Q: The target is a hemerythrin domain-containing protein from Nonomuraea spiralis, possibly just one domain of it, and the starting design is a 67-residue minibinder.

Target sequence: MRDLRTHCLTFCSALTTHHTGEDDTAFPVLAAEFPDLRPVLEELRRDHVQVAALMRSLETLLSDDSPPDRDVRTELDTLSALLESHFTYEEKRIATALDSLPPSTWTTPTFLNP

Starting binder sequence: SLKKMLMAHKLFRAYLKFIRPMAAASPEEEKAFNELKEVVREIDPGARVDNAEEMRKAFQKLSNALA

Computed backbone of the complex, before any changes:
């Protein structure tokens, strides 16, 4: 039940899929439709690079048969801190930018229309 | 969509909060599991999440649906 390795790998895979979808689809759509967001989207892409590096470090650590618990905790704490900062920034800046848009933009883009 | 992004972030935060105490063998794991269960059921009220393996599978399914 306490298969920390499996849970960590499951999380990293899901997060990679989420960020890849943003990088490949959602962010390009937002950048084309809302040019003022482009600097924010560039910063978010840089965060995704840092997150990916931390995930690779964690995955490498977990490939060891007996990784030190302290090292795994440190990696998870580091990843958690980066993700909290990243998610908070993303949510704040994207929501703020979308609130400033004219009403006509609310009926066209897929990202704005769930 | 914005709603999917917000829900995905909420799910990711809750799952990471659940797996961090596993590394520490911390008593906070049970509390974090229950908080994650609330998030999962907000997204999918019928989810079967009575143990850690069911939770992992639910997380995987829902994170893909929110991608």

How does the binder sit?

A: Mainly on its first helix. Binder Phe12, Tyr15, Leu16 and Ile19 gather around target Phe11, while binder Arg13 forms salt bridges with target Glu84 and Glu91, and binder Arg20 with target Asp77. The binder's N-terminus meets the target's C-terminal loop, and its third helix rests against target Thr10. All structures and binding effects here are computed, not measured.

Q: What does M22I do, in the binder's first helix?

A: Predicted affinity decreases relative to the starting design. Isoleucine touches target Leu4 and His7 just as methionine does, but binder Arg20 loses its packing against target Ser80. A side chain branched near the backbone may fit less comfortably than flexible methionine.

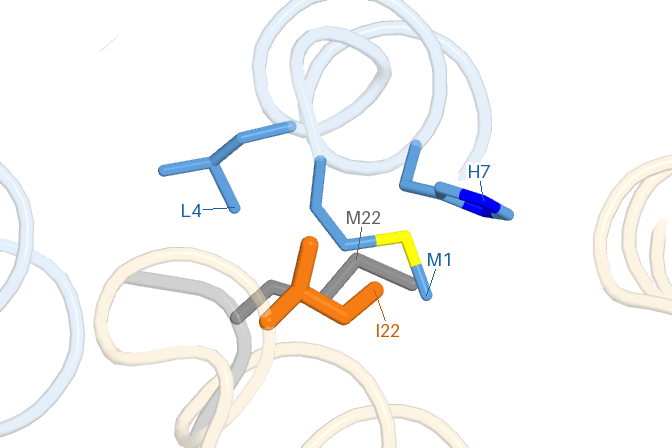
M22I with target Met1, Leu4 and His7, showing the old side chain in gray, the new one in orange and target residues in blue. Throughout, dashed lines are the polar contacts of just the one model drawn; the text goes by what most predictions agree on, which may be fewer bonds.

Q: And H9T, in the same helix?

A: The prediction is essentially unchanged, so the starting design remains the running best. Binder His9 hydrogen-bonds to target His18 and Glu91. Threonine keeps the Glu91 bond and contact with target Phe87, and binder Arg13 gains a hydrogen bond to target Thr88, which may offset the losses.

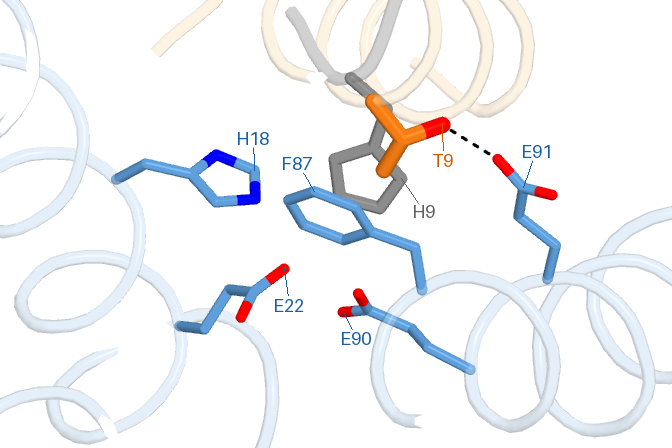
H9T among target His18, Glu22, Phe87, Glu90 and Glu91.

Q: What about K3R, near the binder's N-terminus?

A: This mutant is predicted to bind more weakly. Lysine only grazes target Pro114, and arginine, though equally positive, finds no lasting partner. Elsewhere, binder Leu2 gains packing with target Phe111 and binder Ile19 loses target Phe11, but the contacts offer no clear explanation.

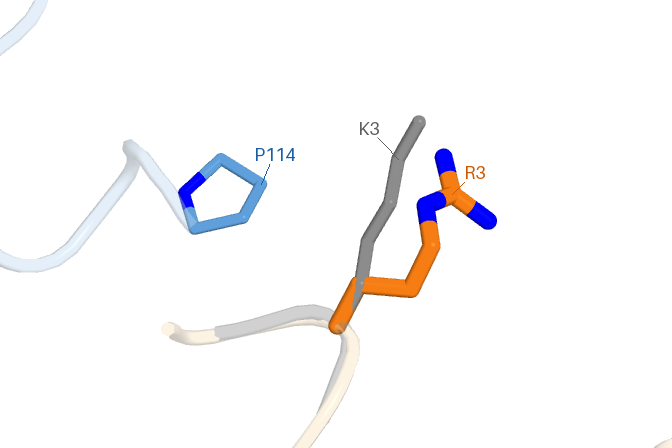
K3R shown with target Pro114.

Q: How does A52E fare, in the third helix?

A: It comes out ahead in the prediction and becomes the running best, so the swap is carried forward. Alanine rests against target Met1, whereas glutamate just brushes target Arg2 and His7. Its negative charge might suit the nearby arginine, but no salt bridge appears, so the cause is uncertain.

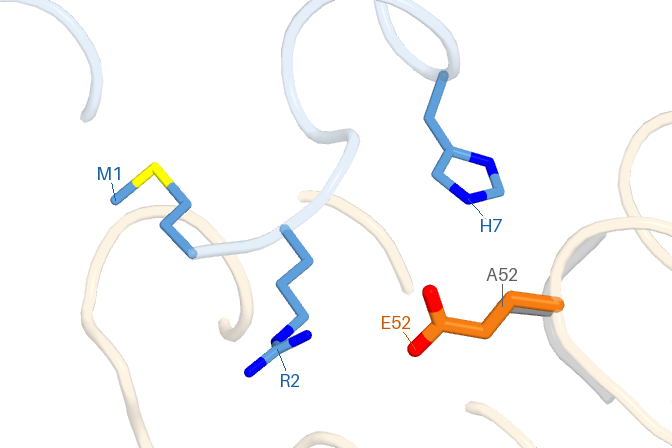
A52E with target Met1, Arg2 and His7.

Q: On that background, what does A23Y do, late in the first helix?

A: It is predicted to destabilize the complex severely. Alanine sits against target Arg73, while tyrosine meets target Leu4 and Val72 instead. Binder Met22 loses target Leu4, and binder Arg20 loses both its hydrogen bond and its packing with target Ser80. The large ring probably disturbs how its neighbors sit.

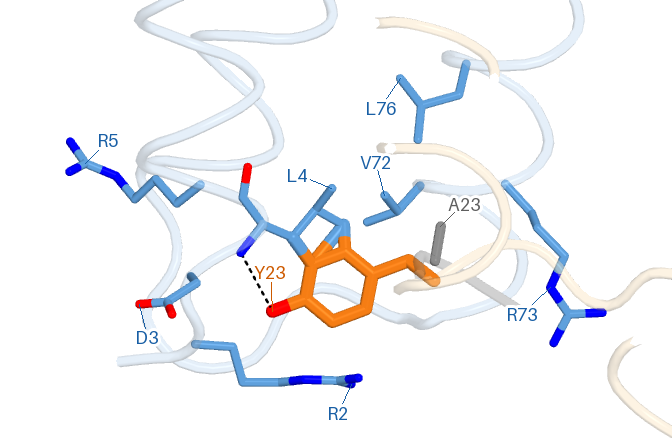
A23Y with target residues including Leu4, Val72, Arg73 and Leu76.

Q: And A23L at the same position?

A: Predicted affinity decreases sharply. Leucine keeps alanine's contact with target Arg73 and adds target Met1, Leu4 and Val72, yet the hydrogen bond from binder Arg20 to target Ser80 disappears again. Both mutants suggest that this spot has little room, and that extra contacts cannot repay the disruption.

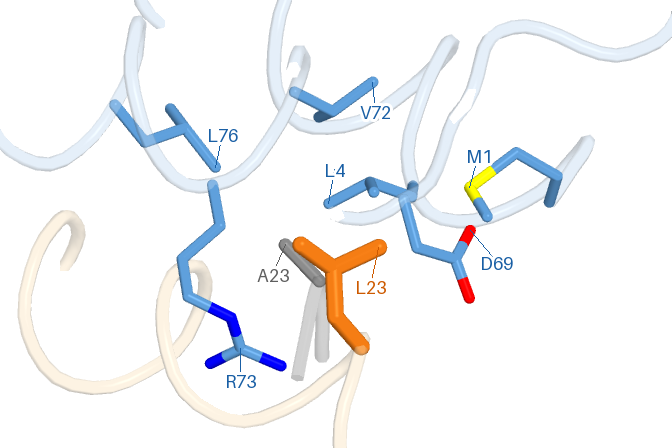
A23L with target residues including Met1, Leu4, Val72 and Arg73.

Q: What happens with F18H, also in the first helix?

A: The mutant falls far behind in the prediction. Binder Phe18 lies against target His7, but histidine holds no steady contact, and neighboring binder Ile19 loses target Phe11 and Leu76. The smaller, more polar ring seems unable to support this stretch of the interface.

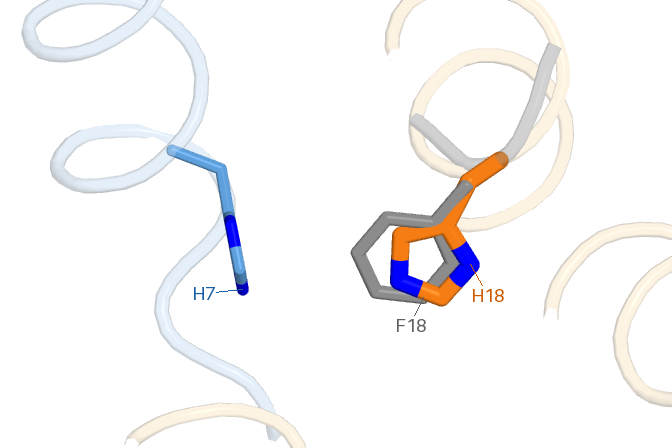
F18H shown with target His7.

Q: What about F18V?

A: It is predicted to bind more weakly than the running best, though the drop is smaller than with histidine. Valine also fails to keep the contact with target His7, and binder Arg20 loses its hydrogen bond to target Ser80. Being nonpolar is apparently not enough, and phenylalanine's reach and flat face may both matter.

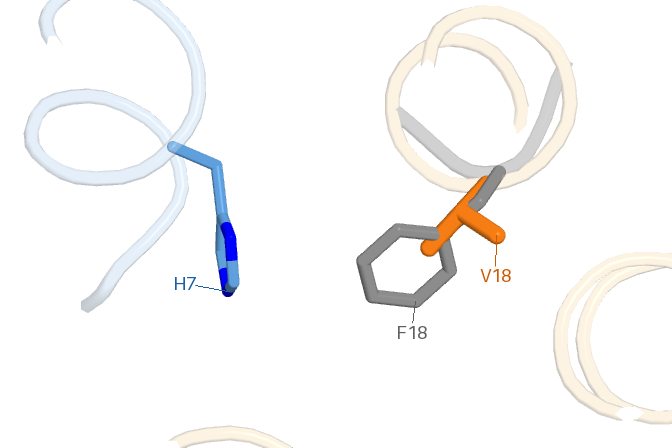
F18V shown with target His7.

Q: What does S1F do, in the loop at the binder's tip?

A: Predicted affinity decreases steeply. Serine lightly touches the target's terminal loop, from Phe111 to Pro114, whereas phenylalanine settles on target Ala26 and Leu30. The hydrophobic ring may draw the binder's tip toward a different patch, at a cost to the overall fit.

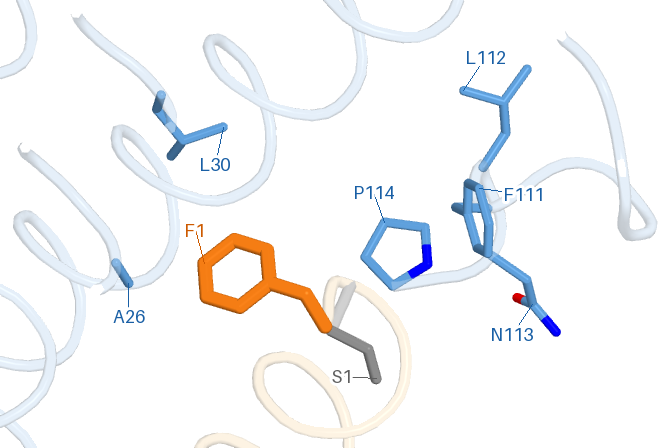
S1F with target Ala26, Leu30 and the stretch from Phe111 to Pro114.

Q: Back in the first helix, how does H9M compare?

A: It comes out about level in the prediction and is not kept. Methionine lies against target Phe87, Glu90 and Glu91, as histidine does, but lacks the hydrogen bonds to target His18 and Glu91. As with threonine, binder Arg13 gains a bond to target Thr88. Histidine's particular bonds therefore look replaceable.

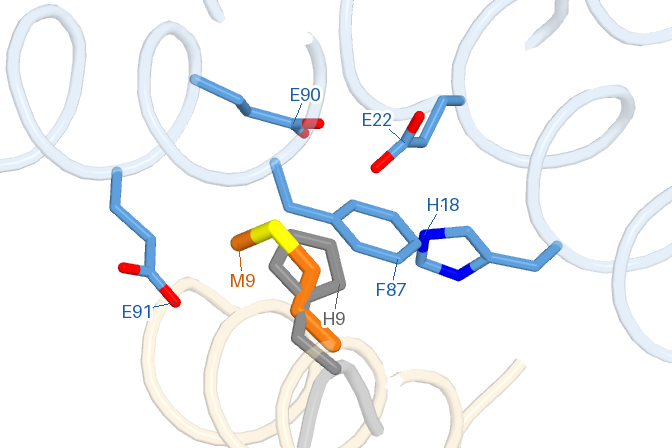
H9M among target His18, Glu22, Phe87, Glu90 and Glu91.

Q: And R13L, one turn along?

A: This mutant is predicted to bind far more weakly. Leucine touches target Leu83, Glu84 and Phe87, but cannot form arginine's salt bridges with target Glu84 and Glu91. Binder Arg20 and Arg56 also lose their hydrogen bonds to target Ser80 and Thr10, respectively. The likely problem is an acidic patch left without its positive partner.

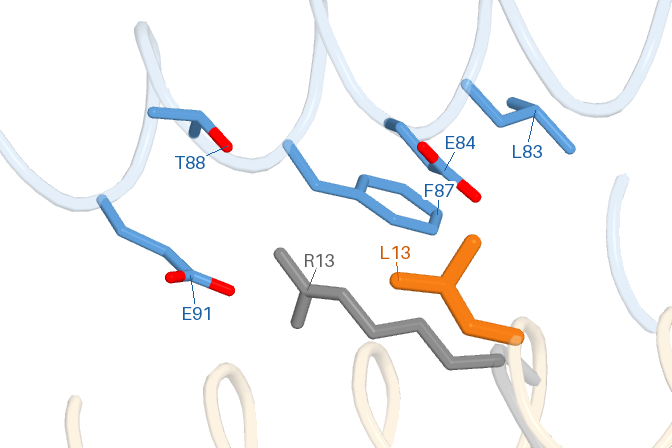
R13L with target Leu83, Glu84, Phe87, Thr88 and Glu91.

Q: What does F12S do, next door?

A: Predicted affinity holds roughly steady, and the running best stays. Binder Phe12 contacts target Phe11, Ala14, Leu15, His18 and Phe87, of which serine reaches only Phe87. The ring may bring little net benefit despite those contacts, or gains elsewhere, such as a hydrogen bond from binder His9 to target Glu90, may compensate.

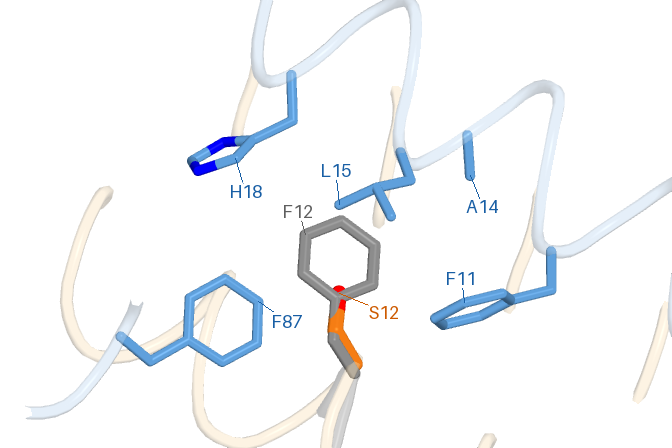
F12S among target Phe11, Ala14, Leu15, His18 and Phe87.

Q: And F12L?

A: This swap is predicted to stabilize the complex, making A52E/F12L the running best. Leucine reaches the same target residues as phenylalanine, while binder Leu2, His9 and Ala23 gain packing with target Phe111, His18 and Leu4, respectively. Perhaps phenylalanine is a little bulky for this mostly nonpolar site: serine would relieve the crowding but sacrifice the packing, whereas leucine would relieve it and still fill the space.

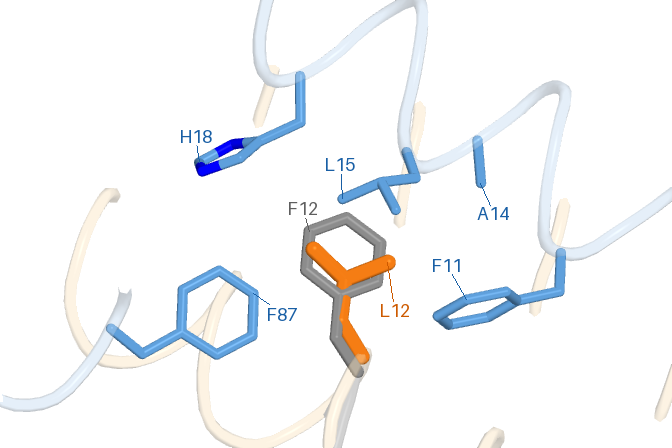
F12L among target Phe11, Ala14, Leu15, His18 and Phe87.

Q: How does L2A fare, where the first helix begins?

A: It comes out behind in the prediction. Binder Leu2 nestles against target Leu98 and Phe111, while alanine touches target Asp99 instead. Binder Met5 picks up target Ala95 and Leu98, but that apparently does not replace leucine's hydrophobic packing.

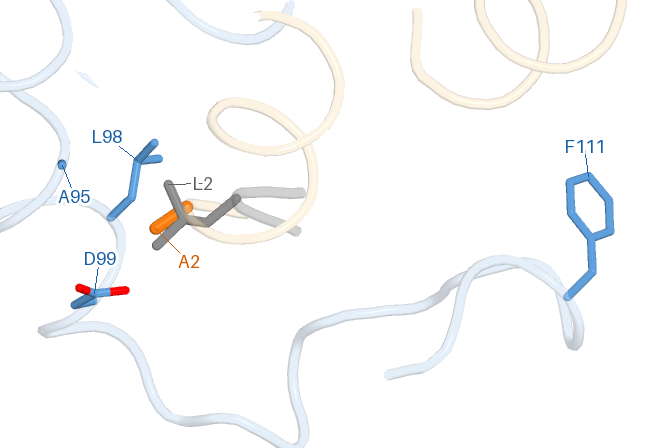
L2A with target Ala95, Leu98, Asp99 and Phe111.

Q: What about I19L, farther along that helix?

A: The mutant is predicted to bind more tightly, so I19L joins the running best. Leucine keeps isoleucine's contacts with target His7, Cys8 and Phe11 but gives up target Leu76. Far away, binder Ser1 gains a hydrogen bond to the backbone of target Asn113. Leucine generally suits helices better than isoleucine, which may help, since the local contacts alone do not explain the gain.

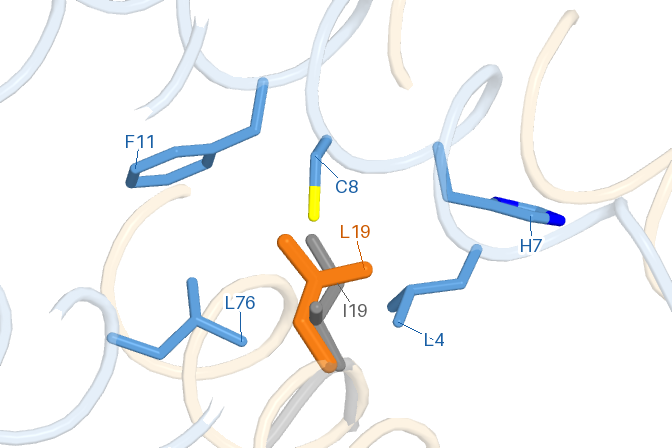
I19L with target Leu4, His7, Cys8, Phe11 and Leu76.

Q: And L19E at that position?

A: Predicted affinity decreases greatly, so leucine stays. Glutamate still touches target His7 and Cys8, and even hydrogen-bonds to the Cys8 backbone, but it loses target Phe11. Binder Ser1 also lets go of target Asn113. Placing a charge against this largely nonpolar patch probably costs more than a hydrogen bond returns.

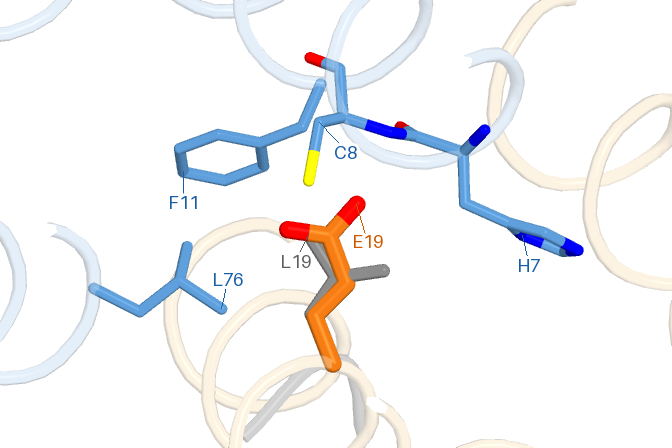
L19E with target His7, Cys8, Phe11 and Leu76.

Q: Which design is best overall?

A: A52E/F12L/I19L, which comes out far ahead of the starting design in the prediction and has a confidently modelled interface.

Its sequence: SLKKMLMAHKLLRAYLKFLRPMAAASPEEEKAFNELKEVVREIDPGARVDNEEEMRKAFQKLSNALA

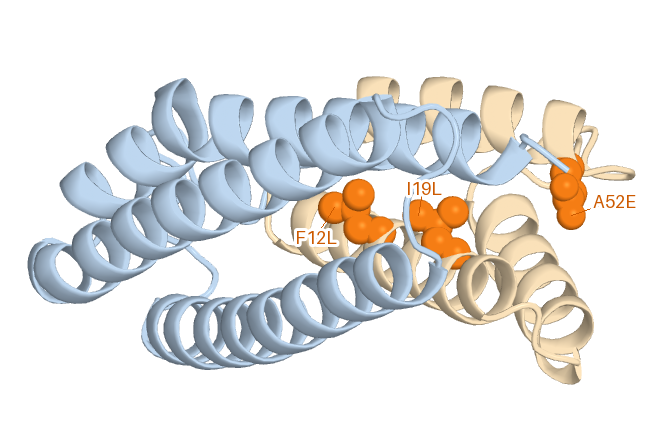
The whole final complex, with the target in pale blue, the binder in pale orange and the side chains of A52E/F12L/I19L as orange spheres.

Q: So what does this target want from a binder?

A: The predictions favor a helix with a nonpolar face against target His7, Phe11 and Phe87, and positive charge toward the target's acidic residues. On the binder, that means leucine at positions 12 and 19, phenylalanine at 18, methionine over isoleucine at 22, and Arg13 bridging target Glu84 and Glu91. At the tip, they favor binder Leu2 against target Leu98 and Phe111. Glutamate at binder position 52 and lysine at 3 are also preferred, for less clear reasons, while position 9 accepts histidine, threonine or methionine. Binder Tyr15, Leu16, Arg20, Arg56 and Phe59 line the modelled interface too, though no swap tests them.

The predictions most strongly disfavor bulk at binder positions 1 and 23, histidine at 18, a negative charge at 19, and trading Arg13 for leucine. On this surface, they reward side chains that match the available space and chemistry more than those that simply touch more of the target.